# Mutating an antibody Fv against a halobacterial output domain

The target was the halobacterial output domain-containing protein from Halobacteria.

Target sequence: MNSLEPTADVDTADEQLSMAVVDLVARTSDTDPVELEPLYDAIDPDLLDSLPAEAGFTSLEFAYHGYIVTVTATGESVEVTLEDGGGSADESTDTRIDSSP

Starting Fv, numbered sequentially along each chain: VH: QVQLQESGPGLVKPSETLSLTCTVSGFSLTSYDVHWVRQAPGKGLEWLGVIFAKGAKLYNTPFTSRLTISVDTSKNQFSLKLSSVTAADTAVYYCARSDGDYIDHWGQGTLVTVSS VL: EIVLTQSPDFQSVTPKEKVTITCRASQSVSDYLHWYQQKPDQSPKLLIKHASELASGIPSRFSGSGSGTDFTLTINSLEAEDAATYYCQQSNSHPLTFGQGTKLEIK

This is the structural model for those sequences.
């Protein structure tokens, strides 16, 4: 029923992208932020926080806490969107694996 | 010694998907960033995108809807798929490595021609 | 995106002369400006990193200078093997961008 993926619009003058990503994932997964896996295991937080200031930044994609996180710059705003990762489908041309064991 | 080697079909039909693989040796795909760059015949260099060492991907704007870059660290390979190709996608395709800043190693390149 | 404009597009040069190639960025790239040499039918090769640092194995006749928006590649005594196309590239911002190239040939 919730057909739209969880999304946050980030005003990067007031908020770092790294914190916005953690907050959205925590809210979406109903998990205390301190219990999430470290963001630095998925992406350099300094890289993530620097991208909105770069001319020409458009989109970034990474896996975090079972989600596929997409960060998209549109004009002066940045949108963070979560998709259910459903395993590691984004890393390759992975197809649904039958459960053999 | 660091090596990168592109492989894939040299001829692709319009509207189909261009698929390339880069096989690396002498370094770990979990320790370096890897890029795709192309060069149309007689033209300059065009950056397509990067997979960072930790797995995040960043695509150049014109390609965000058509380009997929992926990595298989267990095979020392990373790949490019570019859908809905046209003659404008004819180019030499390079895979390349960086440590997060400048590109320090390039593959030899592979020519892909998009033609009926 | 940051546009890099090189000058000249093409230059025919006598051996042993000094050659200067410029690269101008549409906005500051600090010192995140790099130079590559591409000989015919070859991959690009790193010459200069961070505006002025010579890459490993590059002859000392090559040098680079500049910061911000204006950068220069200099070949102090041109040799025949230096006939190639030269590209500047910035890594200050994504997308990474290249200059349009400068082709040098020997008279």
């Amino acid at each position: 029923m919730n057909s739209l993926e969880p999304t946050a619009d980030v005003d990067t003058a007031d908020e770092q992208l790294s914190m916005a990503v953690v907050d959205l994932v925590a809210r979406t997964s109903d998990t205390d932020p301190v219990e999430l896996e470290p963001l630095y295991d998925a992406i350099d937080p300094d890289l993530l926080d620097s991208l909105p200031a770069e001319a020409g930044f458009t989109s970034l994609e990474f896996a975090y806490h079972g989600y596929i996180v997409t960060v998209t710059a549109t004009g002066e705003s940045v949108e963070v969107t979560l998709e259910d990762g459903g395993g590691s489908a984004d890393e390759s041309t992975d197809t649904r694996i039958d459960s053999s064991p | 010694q660091v090596q990168l080697q592109e492989s894939g079909p040299g001829l692709v039909k319009p509207s189909e998907t261009l698929s390339l693989t880069c096989t690396v040796s002498g370094f770990s795909l979990t320790s370096y960033d890897v890029h795709w760059v192309r060069q149309a015949p007689g033209k300059g260099l065009e950056w397509l995108g990067v997979i960072f060492a930790k797995g995040a991907k960043l695509y150049n704007t014109p390609f965000t809807s058509r380009l997929t870059i992926s990595v298989d660290t267990s095979k020392n390979q990373f790949s490019l798929k570019l859908s809905s190709v046209t003659a404008a996608d004819t180019a030499v395709y390079y895979c390349a490595r960086s440590d997060g800043d400048y590109i320090d190693h390039w593959g030899q390149g592979t020519l892909v021609t998009v033609s009926s | 995106e940051i546009v890099l404009t090189q000058s000249p597009d093409f230059q025919s040069v006598t051996p042993k002369e000094k050659v200067t190639i410029t690269c101008r960025a549409s906005q500051s790239v600090s010192d995140y400006l790099h130079w590559y040499q591409q000989k015919p039918d070859q991959s690009p090769k790193l010459l200069i990193k961070h505006a002025s640092e010579l890459a490993s194995g590059i002859p000392s006749r090559f040098s680079g200078s500049g910061s911000g928006t204006d950068f220069t590649l200099t070949i102090n005594s041109l040799e025949a093997e230096d006939a190639a196309t030269y590209y500047c590239q910035q890594s200050n911002s994504h997308p990474l961008t290249f200059g349009q190239g400068t082709k040098l040939e020997i008279k």

All structures and effects on binding described here were computed, and none was measured.

## Heavy K57H

Heavy Lys57, in CDR-H2, shared a backbone hydrogen bond with target Glu61. Histidine here was predicted to weaken binding. The variant could not be docked reliably, so its contacts offered no explanation.

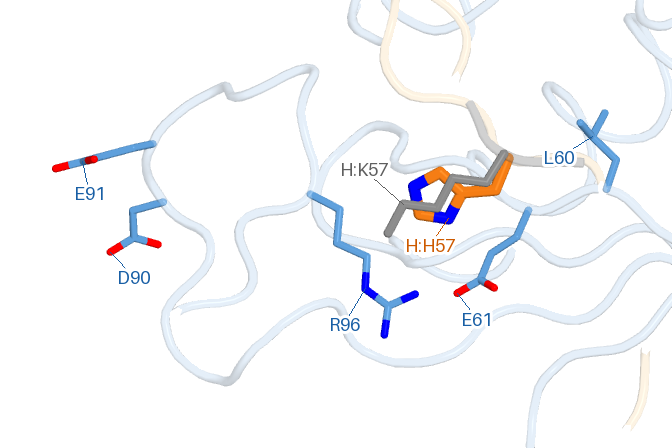
Heavy K57H near target Leu60, Glu61 and Arg96, with the old side chain gray, the new one orange and target residues blue. The close-ups each come from a single predicted structure, whose polar contacts are dashed; a bond that most other predictions lack is treated as absent in the text.

## Heavy L58I and light H94F

Heavy Leu58 lay against target Leu51, Phe57 and Leu60, while light His94, in CDR-L3, hydrogen-bonded to target Glu54 through both backbone and side chain. The variant ranked about the same and was not kept. Heavy Ile58 reached only target Leu60. Light Phe94 retained the backbone bond and met target Leu47, a hydrophobic contact that may have offset the losses.

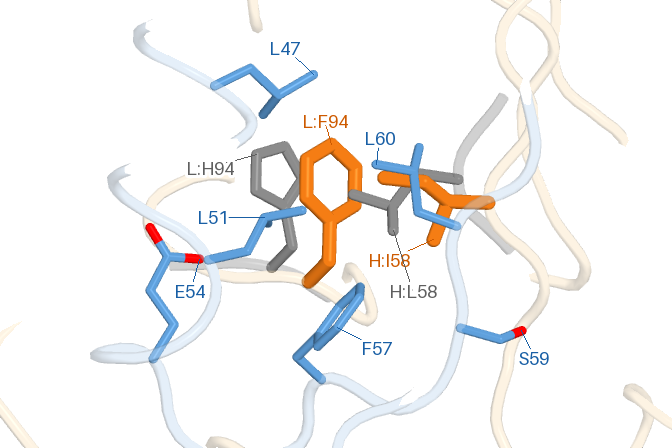
Heavy L58I and light H94F with target Leu47, Leu51, Glu54 and Leu60.

## Heavy L58R and Y59N

Heavy Leu58 occupied that same hydrophobic patch, and heavy Tyr59 grazed target Thr58 and Ser59. Replacing both gave a predicted loss. The pose was uncertain, but a charged arginine was plausibly a poor match for nonpolar neighbors.

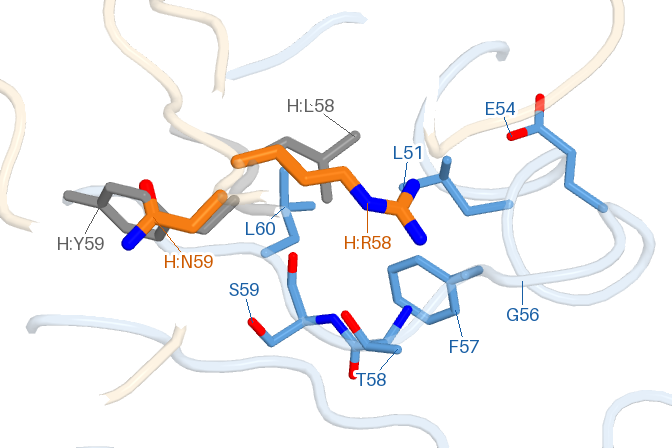
Heavy L58R and Y59N, overlaid on the earlier pose, with target Leu51, Phe57, Ser59 and Leu60.

## Light N92R and H94V

Light Asn92 had no lasting target contact, whereas light His94 bonded to target Glu54. This variant ranked worse. No dependable pose emerged; valine's inability to form a side-chain hydrogen bond may have contributed, although the phenylalanine variant had tolerated that loss.

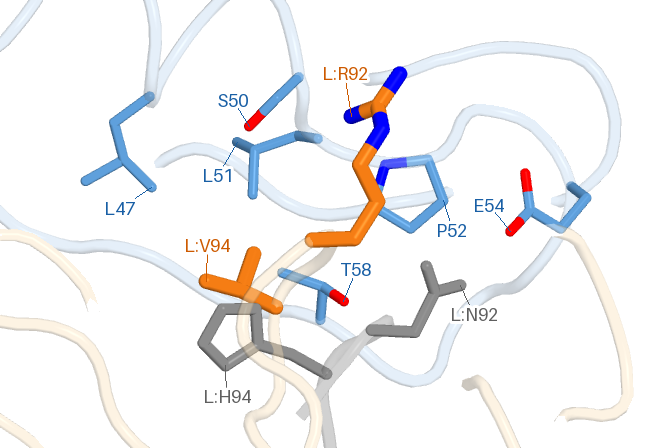
Light N92R and H94V with target Leu47, Leu51 and Glu54.

## Heavy A56L and light H94Y

Heavy Ala56 rested on target Ile43, and light His94 engaged target Glu54. With both enlarged, the Fv was predicted to bind more weakly. Its placement was unresolved, leaving crowding as only a possible cause.

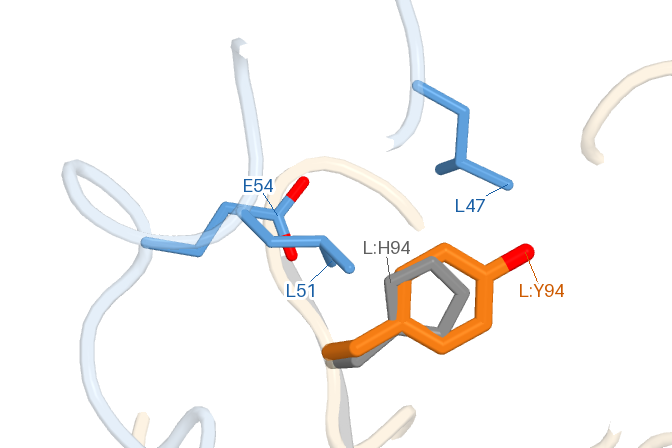
Light H94Y, overlaid on the earlier pose, with target Leu47, Leu51 and Glu54.

## Heavy K54P and A56V

Heavy Lys54 hydrogen-bonded to the backbone of target Tyr40 and touched target Ala42, beside heavy Ala56 on target Ile43. The mutations were predicted to weaken binding. No trustworthy pose was found. Proline lacks lysine's hydrogen-bond donor, and branched valine may have fitted poorly in alanine's space.

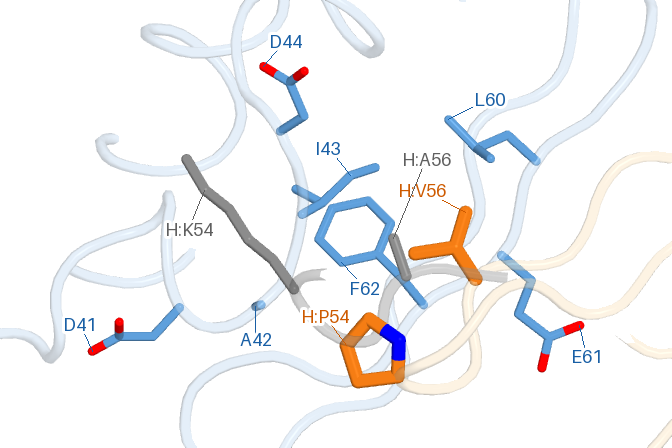
Heavy K54P and A56V with target Ala42, Ile43 and Phe62.

## Heavy D99E and light L54S

Neither heavy Asp99 in CDR-H3 nor light Leu54 in CDR-L2 touched the target consistently. The variant ranked better and became the current lead. The new residues made no steady contact either, but the pose shifted. An indirect effect on loop shape was possible, and neither mutation could be credited alone.

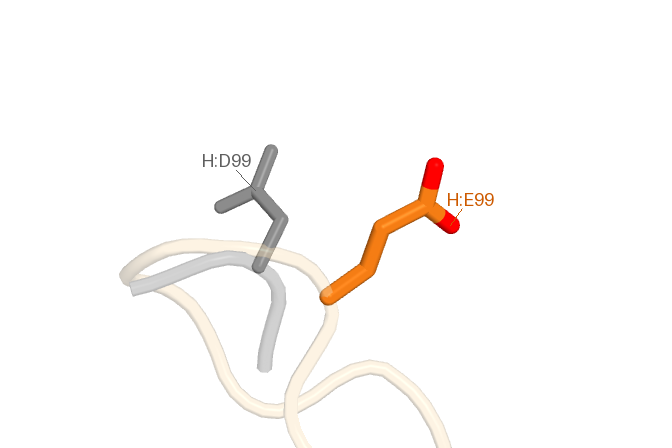
Heavy D99E, with no target residue near enough to draw.

## Heavy G55Q and light H94Y

In the current lead, heavy Gly55 brushed target Glu61, and light His94 still bonded to target Glu54. The result was a predicted loss. Heavy Gln55 added no firm contact, and light Tyr94 exchanged its hydrogen bonds for contact with target Leu47. Light Ser93 also lost target Glu54, and heavy Thr61 lost target Thr58, suggesting a looser hold on that target loop.

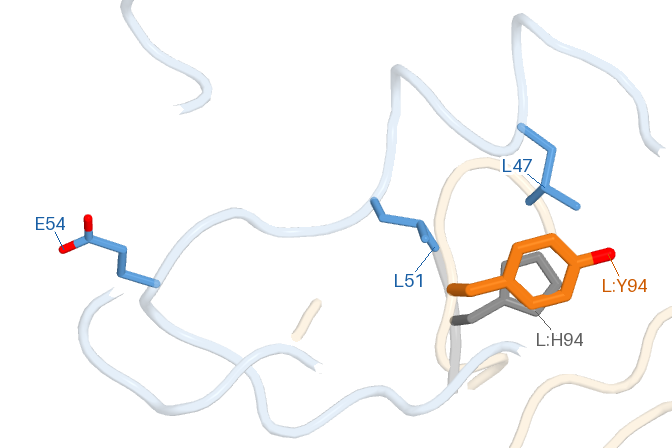
Light H94Y with target Leu47, Leu51 and Glu54.

## Heavy G55P and light S93L

Heavy Gly55 sat at the edge of target Glu61, and light Ser93 leaned on target Glu54. The variant was predicted to bind far more weakly. It had no reliable pose. Proline may have distorted the CDR-H2 turn, or leucine may have suited the acidic neighbor poorly.

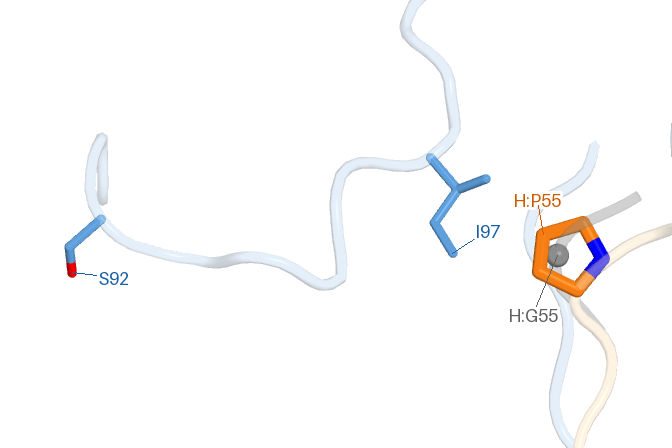
Heavy G55P with target Ser92 and Ile97.

## Heavy G55Y and A56V

These mutations enlarged heavy Gly55, near target Glu61, and heavy Ala56, against target Ile43. A large predicted loss followed. The docking was uncertain, but this stretch of CDR-H2 possibly had little room for added bulk.

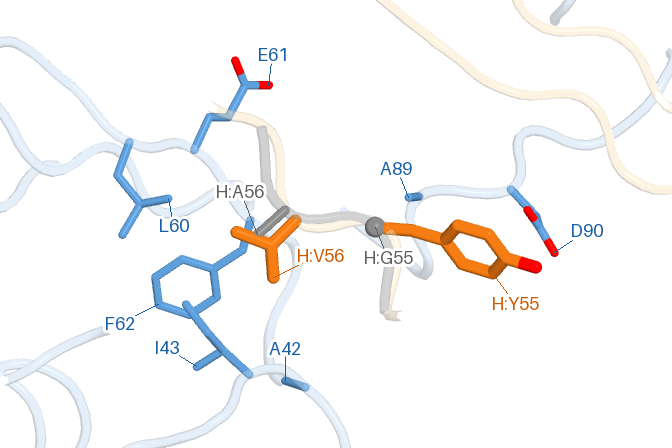
Heavy G55Y and A56V with target Ile43, Glu61 and Phe62.

## Heavy G55N and Y59M

Heavy Gly55 skimmed target Glu61, while heavy Tyr59 now shared a backbone hydrogen bond with target Ser59. The pair ranked worse. Heavy Asn55 remained peripheral, and heavy Met59 only grazed target Thr58 and Ser59. The lost bond to the target strand was one plausible cost.

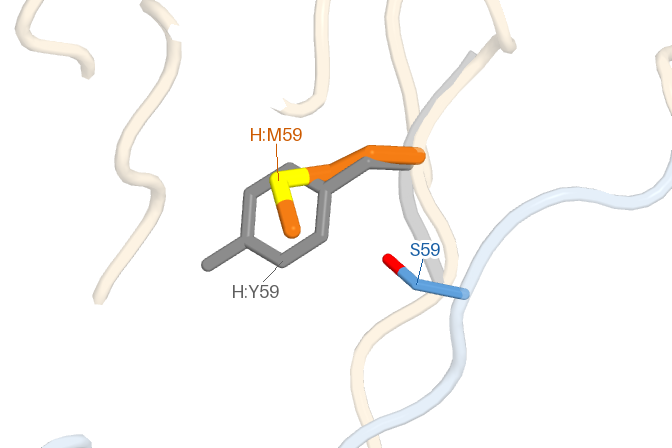
Heavy Y59M with target Ser59.

## Heavy A53P

Heavy Ala53 lay in CDR-H2 without a stable target contact. Proline was predicted to strengthen binding, and this variant became the current lead. Heavy Pro53 gained no steady contact, the pose moved, and heavy Thr61 lost a hydrogen bond to the backbone of target Gly56. These contacts did not explain the gain; proline's restricted backbone may have held the loop in a favorable shape.

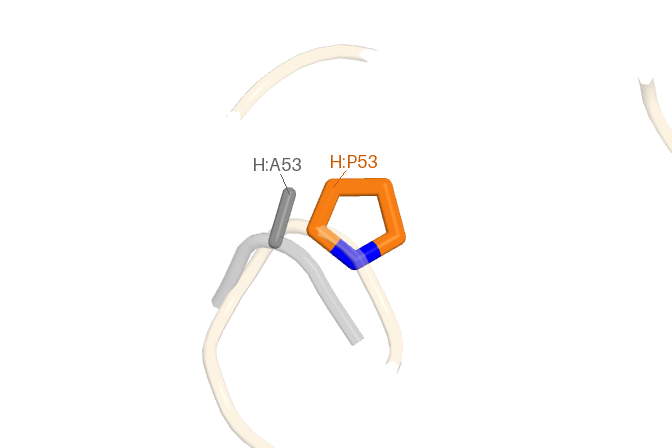
Heavy A53P, with no target residue close enough to show.

## Heavy K54F and G55E

Heavy Lys54 contacted target Tyr40 and Ala42, and heavy Gly55 lay near target Glu61. This variant ranked far worse. It could not be placed with confidence. Phenylalanine cannot supply lysine's hydrogen bond, and removing a positive charge while adding a negative one probably suited this acidic target badly.

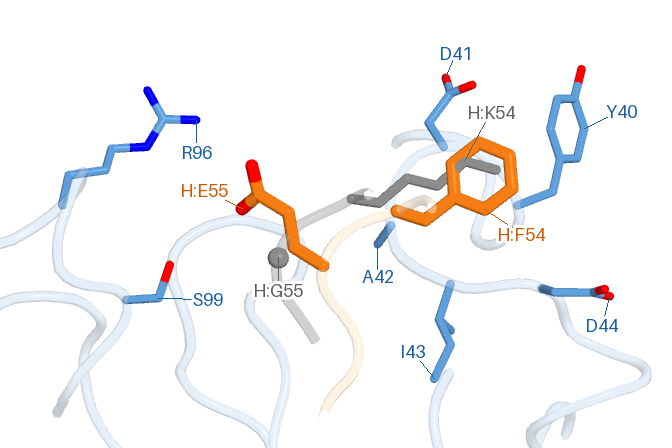
Heavy K54F and G55E with target Tyr40, Asp41, Ala42 and Asp44.

## Heavy K57Y and light P95S

Heavy Lys57 now formed a salt bridge as well as its backbone bond with target Glu61, and light Pro95 rested on target Gly56. Predicted binding was essentially unchanged, so the current lead stayed.

Heavy Tyr57 kept the backbone bond, added a hydrogen bond to target Glu61 and lay against it and target Arg96. Light Ser95 still met target Gly56. In the shifted pose, heavy Ala56 reached target Phe62, and light Ile2 and Ser93 engaged target Ala55. These additions may have balanced the lost salt bridge.

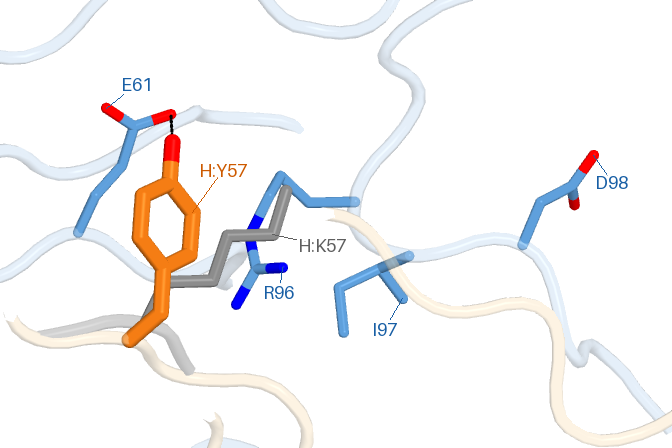
Heavy K57Y with target Glu61 and Arg96.

## Heavy Y59H and light H94Y

Heavy Tyr59 paired with the backbone of target Ser59, and light His94 both touched and hydrogen-bonded to target Glu54. The variant was predicted to bind more weakly. Heavy His59 preserved the pairing, and light Pro95 gained target Thr58 as the pose moved. Light Tyr94 again left target Glu54 for Leu47, making it the likelier cause.

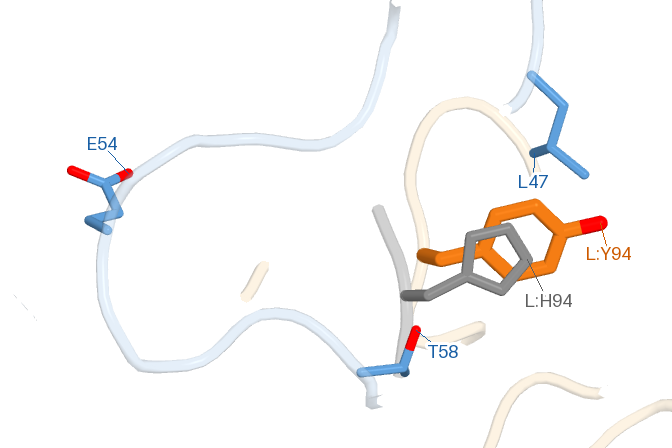
Light H94Y with target Leu47, Glu54 and Thr58.

## Heavy Y32H and L58I

Heavy Tyr32, in CDR-H1, had no persistent target contact, and heavy Leu58 now lay against target Thr58 and Leu60. The pair gave a predicted gain and became the current lead.

Heavy His32 made no steady contact, while heavy Ile58 settled on target Leu51 and Leu60. As the pose shifted, light His94 gained contact with target Leu51 and a backbone bond with target Phe57, though it packed less against target Glu54. Heavy Tyr59 and Thr64 lost their contacts with target Ser59. A better hydrophobic fit may have helped, but L58I had earlier appeared in a neutral variant, so the gain may have depended on heavy His32 or the other mutations present.

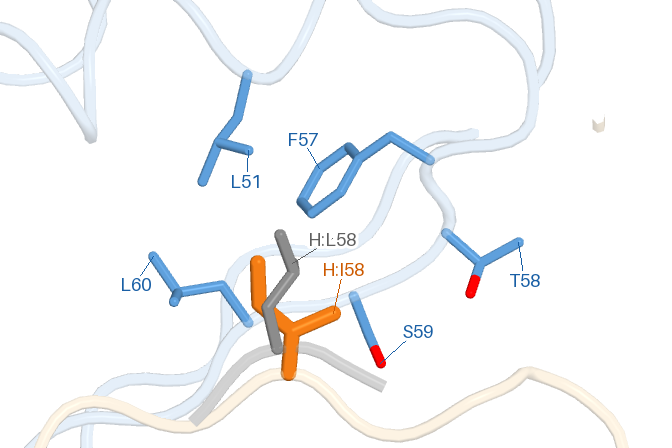
Heavy L58I with target Leu51, Phe57, Thr58 and Leu60.

## Heavy K57N and light Q27Y

Heavy Lys57 held target Glu61 by backbone bond and salt bridge, and light Gln27, in CDR-L1, brushed target Ala55. The mutations were predicted to weaken binding greatly. In an altered pose, light Tyr27 lay against target Ala55 and heavy Asn57 kept only the backbone bond. Unlike tyrosine earlier, asparagine put nothing in place of the salt bridge, which probably contributed.

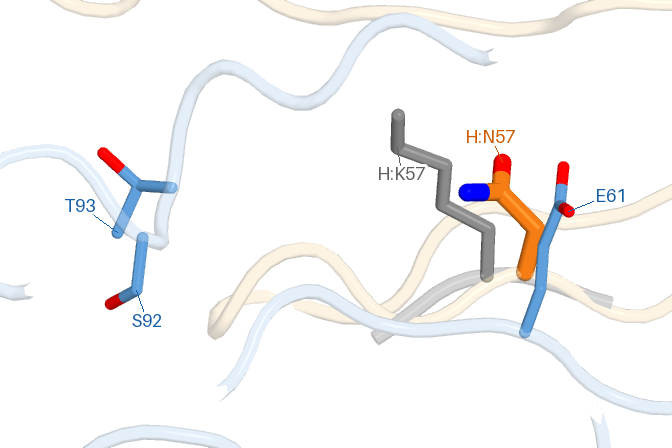
Heavy K57N with target Glu61, Ser92 and Thr93.

## The final design and what the target favored

The best design carried heavy Y32H, A53P, L58I and D99E with light L54S. It ranked far better than the start, and its modelled interface was moderately confident.

Final sequence: VH: QVQLQESGPGLVKPSETLSLTCTVSGFSLTSHDVHWVRQAPGKGLEWLGVIFPKGAKIYNTPFTSRLTISVDTSKNQFSLKLSSVTAADTAVYYCARSEGDYIDHWGQGTLVTVSS VL: EIVLTQSPDFQSVTPKEKVTITCRASQSVSDYLHWYQQKPDQSPKLLIKHASESASGIPSRFSGSGSGTDFTLTINSLEAEDAATYYCQQSNSHPLTFGQGTKLEIK

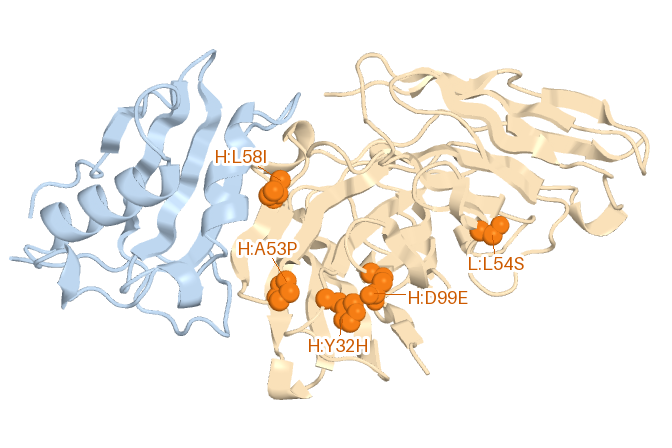
The final complex, with the target pale blue, the binder pale orange and side chains that differ from the start as orange spheres.

CDR-H2 and CDR-L3 carried the interface, supported by heavy Thr61 on target Thr58. The predictions favored nonpolar side chains on the target's hydrophobic surface: heavy Phe52 on target Leu47, small heavy Ala56 on target Ile43, and aliphatic heavy Ile58 on target Leu51 and Leu60.

Around these they favored polar partners. Heavy Lys54 bonded to the backbone of target Tyr40, and heavy position 57 did best with a side chain that engaged target Glu61, either lysine or possibly tyrosine. Light His94 bonded to target Glu54 and Phe57, flanked by compact light Ser93 and Pro95. Residues outside the contact surface mattered too, most clearly heavy Pro53.

The predictions disfavored replacing heavy Gly55 or Lys54, enlarging heavy Ala56, and placing histidine or asparagine at heavy 57, arginine at heavy 58, or tyrosine or valine at light 94. Apart from heavy K57H, these mutations were tested only in pairs, so their individual costs remained inferences.